Researcher: The target is a bacterial ANR family transcriptional regulator: MNGFRNSSRNGQVWRYQSAGSRAVILEVSGRWMEAAEAWRRAAGVAPRTDWQQFARKRAEHCHRRCRGRV

The starting antibody Fv, numbered sequentially along each chain, is: VH: EVQLVESGGGLVQPGGSLRLSCAASGYTFGNSIIHWVRQAPGKGLEWIGGILPFPGITIFSPKFKGRFTISADTSKNTAYLQMNSLRAEDTAVYYCARLDDDGALDYWGQGTLVTVSS VL: DIQMTQSPSSLSASVGDRVTITCRASSSDSSISSHWYQQKPGKAPKLLIYSDSNLQSGVPSRFSGSRSGTDFTLTISSLQPEDFATYYCQQFDDSATFGQGTKVEIK

Co-folded model of the target and the binder:
Amino acid sequence: MNGFRNSSRNGQVWRYQSAGSRAVILEVSGRWMEAAEAWRRAAGVAPRTDWQQFARKRAEHCHRRCRGRV
Amino acid sequence: EVQLVESGGGLVQPGGSLRLSCAASGYTFGNSIIHWVRQAPGKGLEWIGGILPFPGITIFSPKFKGRFTISADTSKNTAYLQMNSLRAEDTAVYYCARLDDDGALDYWGQGTLVTVSS
Amino acid sequence: DIQMTQSPSSLSASVGDRVTITCRASSSDSSISSHWYQQKPGKAPKLLIYSDSNLQSGVPSRFSGSRSGTDFTLTISSLQPEDFATYYCQQFDDSATFGQGTKVEIK
Repeated sequence: MNGFRNSSRNGQVWRYQSAGSRAVILEVSGRWMEAAEAWRRAAGVAPRTDWQQFARKRAEHCHRRCRGRV
Repeated sequence: EVQLVESGGGLVQPGGSLRLSCAASGYTFGNSIIHWVRQAPGKGLEWIGGILPFPGITIFSPKFKGRFTISADTSKNTAYLQMNSLRAEDTAVYYCARLDDDGALDYWGQGTLVTVSS
Repeated sequence: DIQMTQSPSSLSASVGDRVTITCRASSSDSSISSHWYQQKPGKAPKLLIYSDSNLQSGVPSRFSGSRSGTDFTLTISSLQPEDFATYYCQQFDDSATFGQGTKVEIK
């Protein structure tokens, strides 16, 4: 439910940025699998198609870093 | 050839506001996180926060959340630090630095001095 | 939250000395890496070592980094005149955390 912000675009942007901030933190900490999962969650709440695609691509990048272990 | 150049520092009165700029060149600006780090005279390094310029995702030290905001303009390859309600203890050299994939700050700007004084 | 304790706060050494600086992290999460920076007066910090032990391009081989559990170590095998500076360790977990710095001075 979209609580105090209702279903407005501002609430959707806030949810994306909140999920994305968590994903960025995990990514820069080198927690690649957790970061991939967090980016997929951000994609799930993205209010714009280009933000959704960005999050999905970033999730794939993080997944590759986990497998490659570089 | 990666370069970061800070600007916008200066003298400001307590309670005032100031916006710093970090102009970036030599790499794909939107893909790398830019951080702001400050250093009070004679003191150590203190992280403020950062931004992934596209899609504009910010992370912050809890200490600075609320008074400072970070933004970026990808068309100008520039990140910004907006500082509000400035206090004397905010007097410092302010750096921007690029974060690499390993969490290291691999390129730094030269710094810009902010002095908060009556 | 990770807290970093850097030691010593300062040291005096002569050219040619072996210098060791240690950072201890409060968390034992093995996925977290430490990075090392050198800063000279009036200059921005410069990255020396990334991911515990990798030498940044252009940094002399007398610098090395290592890790043992939660202890991260920067070593200068033979101190040179240009190495008198302040050194910082840094980790990123939830937030970026810097050690308080180690000033290396001429004895």

Where does it sit?

Modeller: On a mostly helical surface. Heavy CDR-H2 covers the target's Tyr16, Trp39, Trp51 and Phe54 and reaches Ser21, Val24 and Ile25. Both CDR3 loops meet the target's Val28, and antibody aspartates pair with its Arg22, Arg31 and Arg65. All structures and binding effects here are computed, not measured.

Researcher: With that Fv as the template, would light F92M be a gain or a loss for binding?

Modeller: A large predicted loss. Light Phe92, in CDR-L3, rests against the target's Val28 and makes a backbone hydrogen bond with its Ser29. With methionine, the antibody cannot be placed reliably, which suggests that a flexible hydrophobic chain is a poor substitute for the ring.

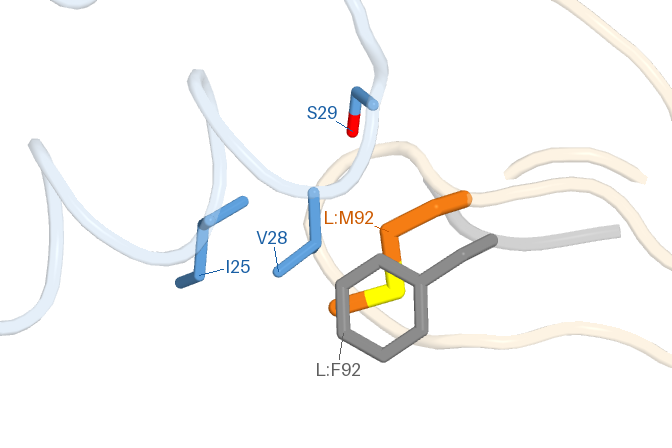
Light F92M near the target's Ile25, Val28 and Ser29, with the old side chain gray, the new one orange and target residues blue. Each close-up shows one of several predicted models, with close polar atoms joined by dashes; some don't hold up in repeat predictions, and the text doesn't count them.

Researcher: Is heavy D101Q with light F92N expected to enhance or reduce affinity?

Modeller: To reduce it sharply. Heavy Asp101, in CDR-H3, only grazes the target's Trp32 and Arg65, and this mutant also has no dependable binding geometry. Losing the light-chain ring again is a plausible cause, though the substitutions cannot be separated.

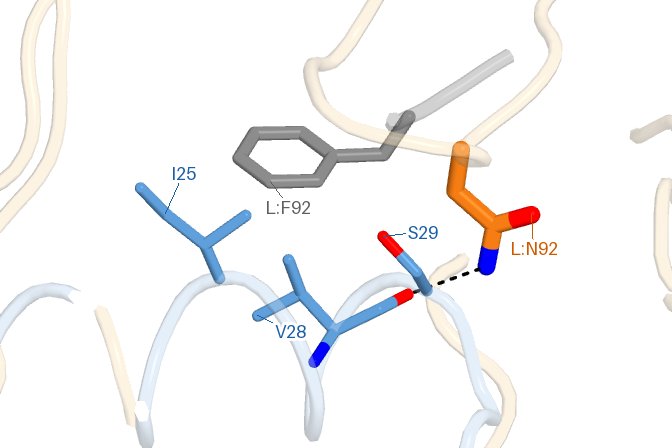
Light F92N beside the target's Ile25, Val28 and Ser29.

Researcher: Briefly: heavy I33F and binding?

Modeller: Impairs it greatly, by prediction. Heavy Ile33, in CDR-H1, lies against the target's Val24. Phenylalanine leaves the placement of the antibody uncertain, perhaps because the ring is too bulky here.

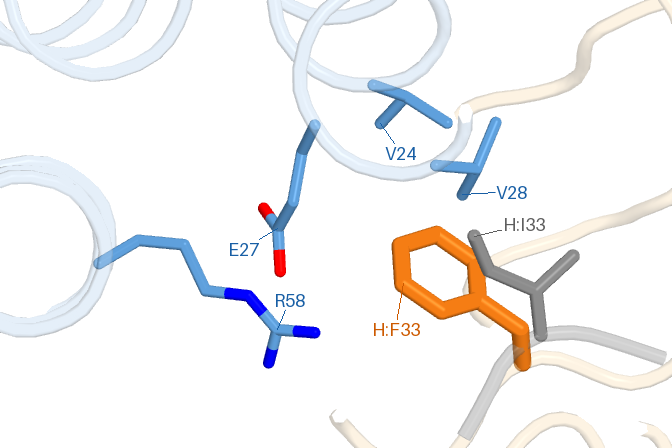
Heavy I33F with the target's Val24, Glu27, Val28 and Arg58.

Researcher: Would heavy N31D/G103V be a gain or a loss?

Modeller: A predicted gain, and this becomes the template. Heavy Asp31 keeps the asparagine's backbone hydrogen bond with the target's Arg58. Heavy Gly103 hardly reaches the target's Val28, whereas valine nestles against both it and Trp32, plausibly burying more hydrophobic surface. Heavy Leu52 also picks up the target's Val24, and the backbone bond with its Ser29 passes from light Phe92 to light Asp93.

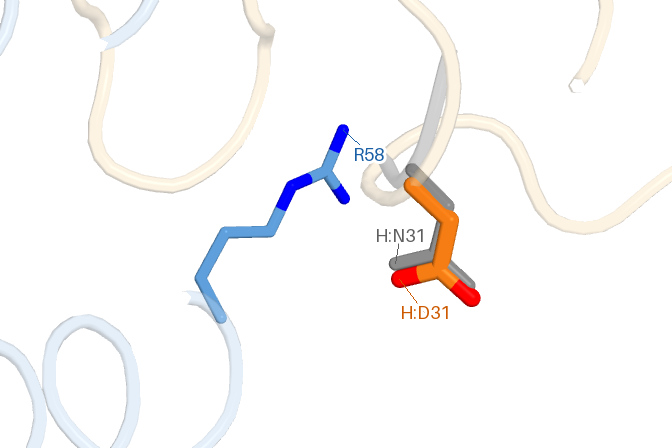
Heavy N31D next to the target's Arg58.

Researcher: Is heavy F54Q expected to be affinity-enhancing or affinity-reducing?

Modeller: Expected to be strongly reducing. Heavy Phe54, in CDR-H2, lies against the target's Asp50, Trp51 and Phe54. Glutamine retains only the contact with the target's Phe54. A polar amide probably cannot cover this aromatic patch as a ring does.

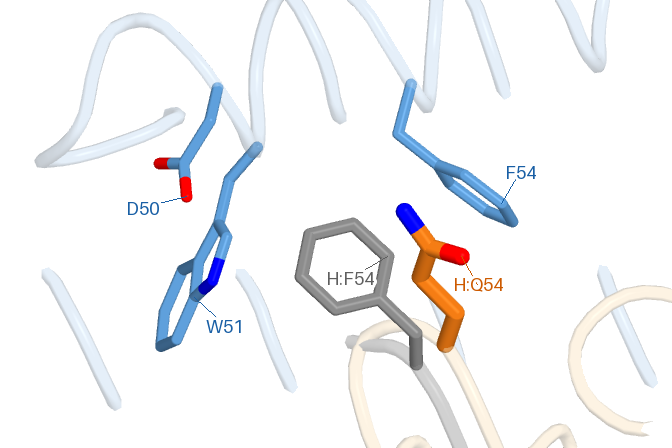
Heavy F54Q facing the target's Asp50, Trp51 and Phe54.

Researcher: What do heavy G56V/D101N do to binding?

Modeller: They are predicted to impair it. Heavy Val56 forms a backbone hydrogen bond with the target's Gln17, which glycine only brushes, and heavy Asn101 keeps the aspartate's backbone bond with its Arg65. However, heavy Leu52 loses the target's Val24, and heavy Phe54 loses the target's Phe54. Replacing glycine may distort CDR-H2, though the lost charge could also matter.

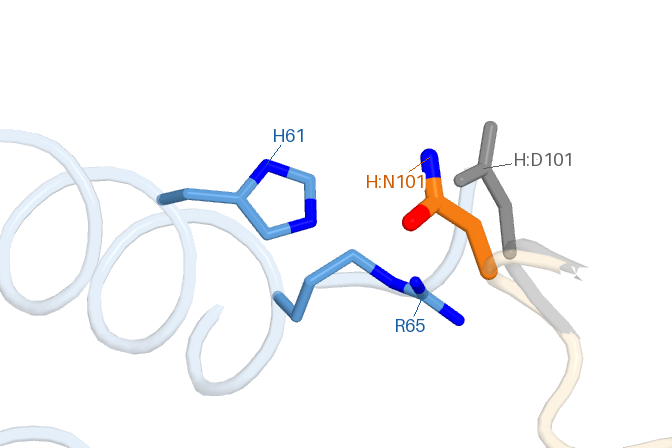
Heavy D101N near the target's His61 and Arg65.

Researcher: Heavy F54Q/D101R: a gain or a loss?

Modeller: A large loss in the prediction. Heavy Arg101 keeps the backbone bond with the target's Arg65 and adds contact with its His61, but heavy Gln54 merely skims the target's Asp50 and Phe54. Since heavy F54Q is very costly alone, this says little about the arginine.

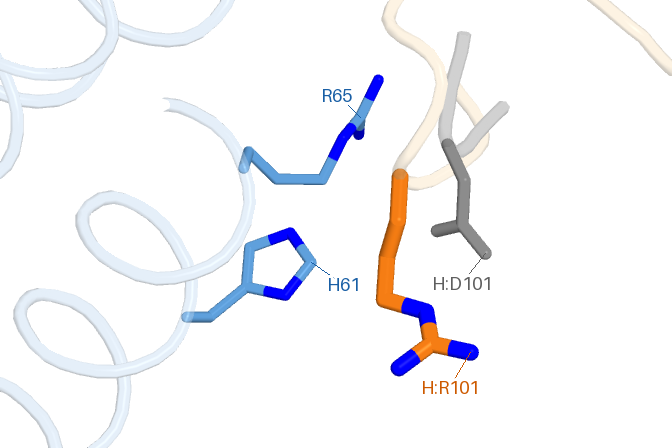
Heavy D101R with the target's His61 and Arg65.

Researcher: Should light D93Y raise or lower affinity?

Modeller: It is expected to raise it, and the template now includes it. Light Asp93 has a backbone hydrogen bond with the target's Ser29. Tyrosine instead makes one with the target's Arg31 and lies against that residue, while light Phe92 gains contact with the target's Ser29. An aromatic face suits arginine's long, flat-ended side chain, which may explain the benefit.

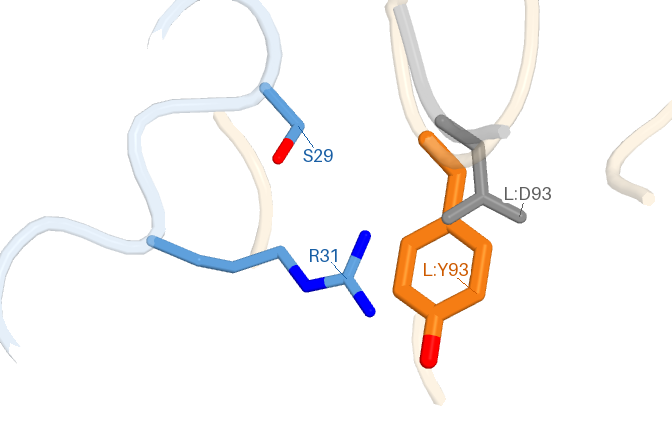
Light D93Y beside the target's Ser29 and Arg31.

Researcher: Briefly: heavy I59L and binding?

Modeller: Predicted to impair it severely. Both side chains touch the target's Ser21, Val24 and Ile25, so the local contacts do not explain it. Elsewhere, light Phe92 regains its backbone bond with the target's Ser29, but heavy Leu52 loses the target's Val24 and light Tyr93 its backbone bond with the target's Arg31. The different branching may shift the whole fit.

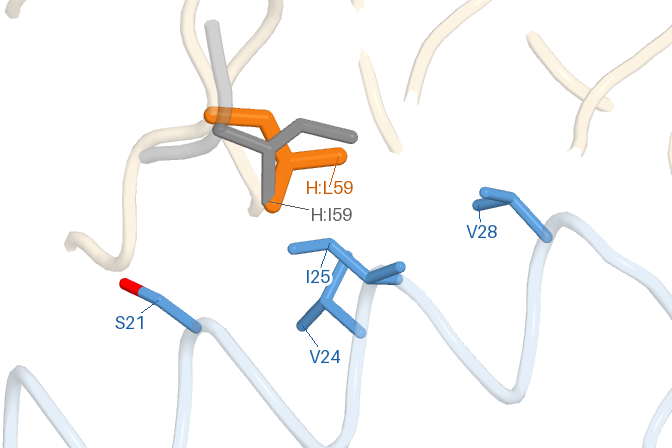
Heavy I59L against the target's Ser21, Val24, Ile25 and Val28.

Researcher: Would heavy P55S with light F92L be a gain or a loss?

Modeller: A large computed loss. Heavy Pro55 sits among the target's Tyr16, Trp51 and Phe54, while serine just grazes the first two. Light Phe92 spans the target's Ile25, Val28 and Ser29, while leucine reaches only Val28. Heavy Val103 loses that valine, and light Tyr93 and Asp94 lose bonds with the target's Arg31. Both substitutions thin the hydrophobic contact, so either could be responsible.

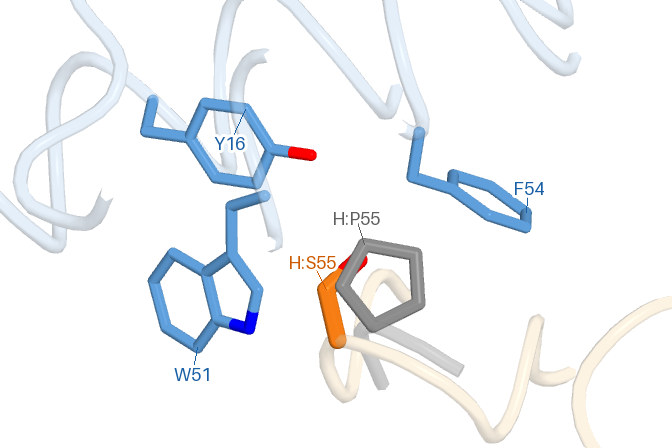
Heavy P55S with the target's Tyr16, Trp51 and Phe54.

Researcher: Is heavy I59Y with light F92L/Y93E expected to be enhancing or reducing?

Modeller: Expected to be strongly reducing. Heavy Tyr59 trades the target's Ser21 for its Val28. Light Leu92 has only a backbone bond with the target's Ser29, and light Glu93 engages that serine and forms a salt bridge with the target's Arg31. Meanwhile, salt bridges to the target's Arg22 and Arg65 disappear, as does heavy Ile33's contact with its Val24. The new charge pair apparently cannot compensate.

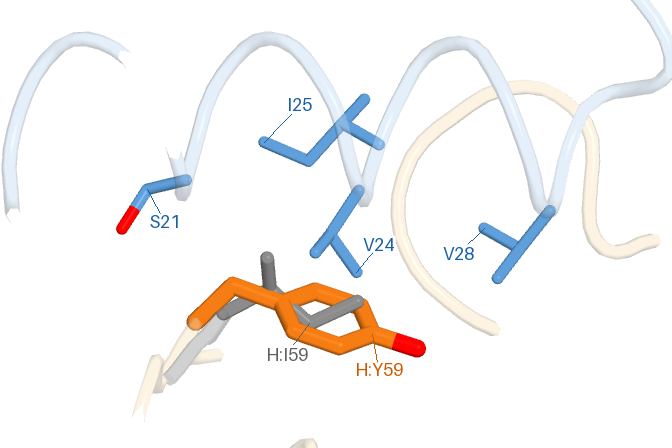
Heavy I59Y near the target's Ser21, Val24, Ile25 and Val28.

Researcher: How do heavy T58I and light Y93I affect binding?

Modeller: They impair it, according to the prediction. Heavy Ile58 preserves threonine's backbone bond with the target's Ser21. Light Ile93 gives up tyrosine's hold on the target's Arg31 and scarcely meets its Ser29, although light Phe92 recovers a backbone bond there. Losing the arginine contact seems the likelier cause.

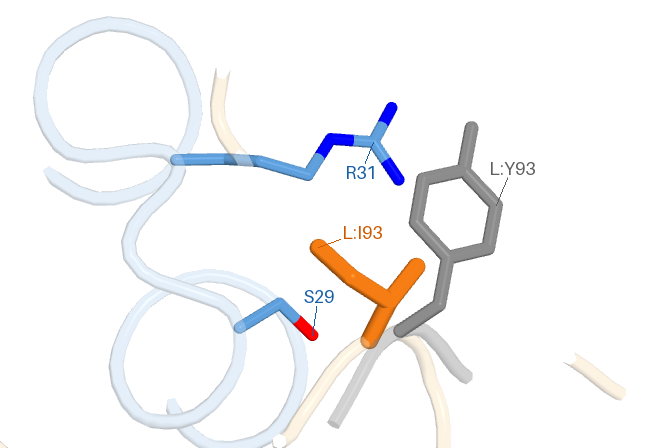
Light Y93I with the target's Ser29 and Arg31.

Researcher: Would heavy I33V/L99T/D100G be a gain or a loss?

Modeller: A predicted gain, and all three enter the template. Heavy Val33 touches the target's Val28, where isoleucine touches its Val24. Heavy Thr99 keeps leucine's contact with the target's Val28, and heavy position 100 has no consistent contact either way. Heavy Val103 additionally reaches the target's Gly30. Smaller residues may let the loops settle closer, but none can be credited individually.

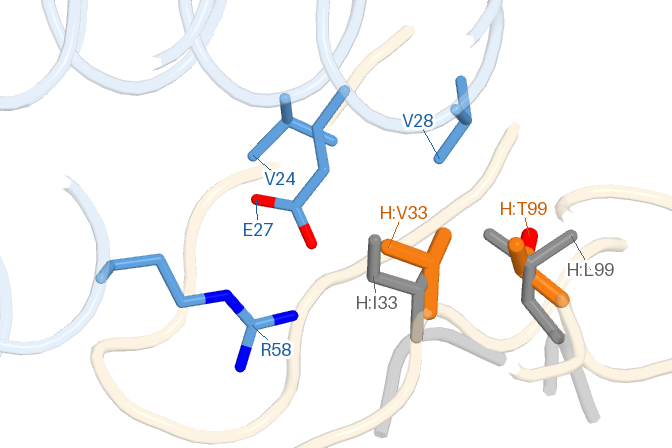
Heavy I33V and L99T with the target's Val24, Glu27, Val28 and Arg58.

Researcher: Is heavy D31N expected to enhance or reduce affinity?

Modeller: Expected to do neither, so the template keeps aspartate. Both residues make the backbone bond with the target's Arg58. The charge seems unimportant, which suggests that heavy G103V supplied the earlier pair's benefit.

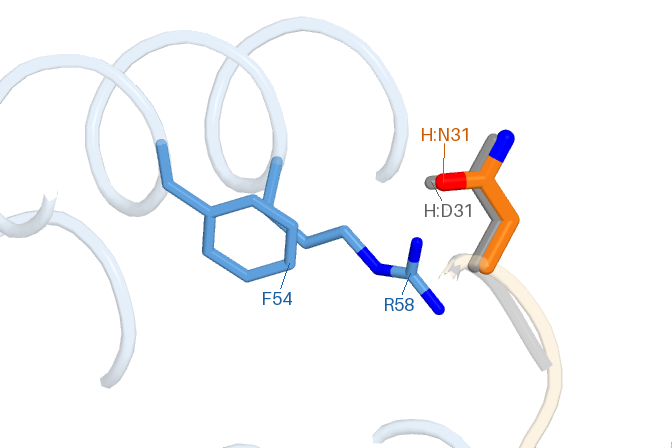
Heavy D31N near the target's Phe54 and Arg58.

Researcher: Briefly: heavy V33Y with light F92L, and binding?

Modeller: A steep predicted decline. Heavy Tyr33 keeps the target's Val28, adds its Val24 and hydrogen-bonds to its Glu27. Heavy His35 also reaches that Val28, but heavy Thr99 and light Leu92 lose it, the leucine touching only the target's Ser29. Heavy Val103 loses the target's Gly30, and light Tyr93 exchanges a bond with its Arg31 for one with Ser29. Crowding and the missing phenylalanine could both contribute.

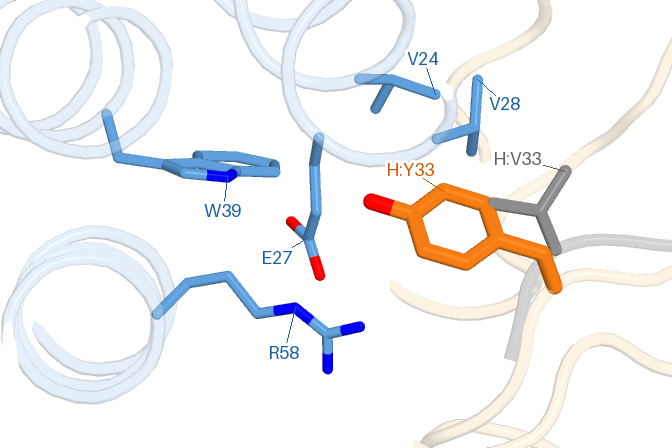
Heavy V33Y among the target's Val24, Glu27, Val28, Trp39 and Arg58.

Researcher: Which design comes out best?

Modeller: The template carrying heavy N31D/I33V/L99T/D100G/G103V and light D93Y. It has a confidently modelled interface and is predicted to bind far better than the starting Fv: VH: EVQLVESGGGLVQPGGSLRLSCAASGYTFGDSVIHWVRQAPGKGLEWIGGILPFPGITIFSPKFKGRFTISADTSKNTAYLQMNSLRAEDTAVYYCARTGDDVALDYWGQGTLVTVSS VL: DIQMTQSPSSLSASVGDRVTITCRASSSDSSISSHWYQQKPGKAPKLLIYSDSNLQSGVPSRFSGSRSGTDFTLTISSLQPEDFATYYCQQFYDSATFGQGTKVEIK

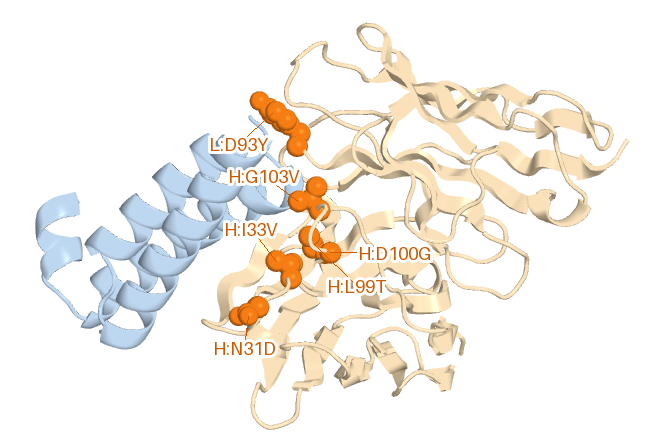
The final complex, with the target pale blue, the antibody pale orange and side chains that differ from the start as orange spheres.

Researcher: So what does this target want from a binder?

Modeller: The predictions favor closely fitted hydrophobic contact. Heavy Leu52, Phe54, Pro55 and Ile57 cover the target's aromatic patch, and heavy Ile59 fits its Ser21, Val24 and Ile25. Around the target's Val28, they favor compact heavy Val33, Thr99 and Val103, together with the ring of light Phe92. The target's Arg31 suits light Tyr93, with light Asp94 supplying salt bridges to it and to the target's Arg22. Heavy position 31 accepts aspartate or asparagine.

They argue against aromatic bulk at heavy 33, glutamine at heavy 54, replacing light Phe92, and even the conservative leucine at heavy 59. An added hydrogen bond or salt bridge is not expected to make up for a disturbed fit.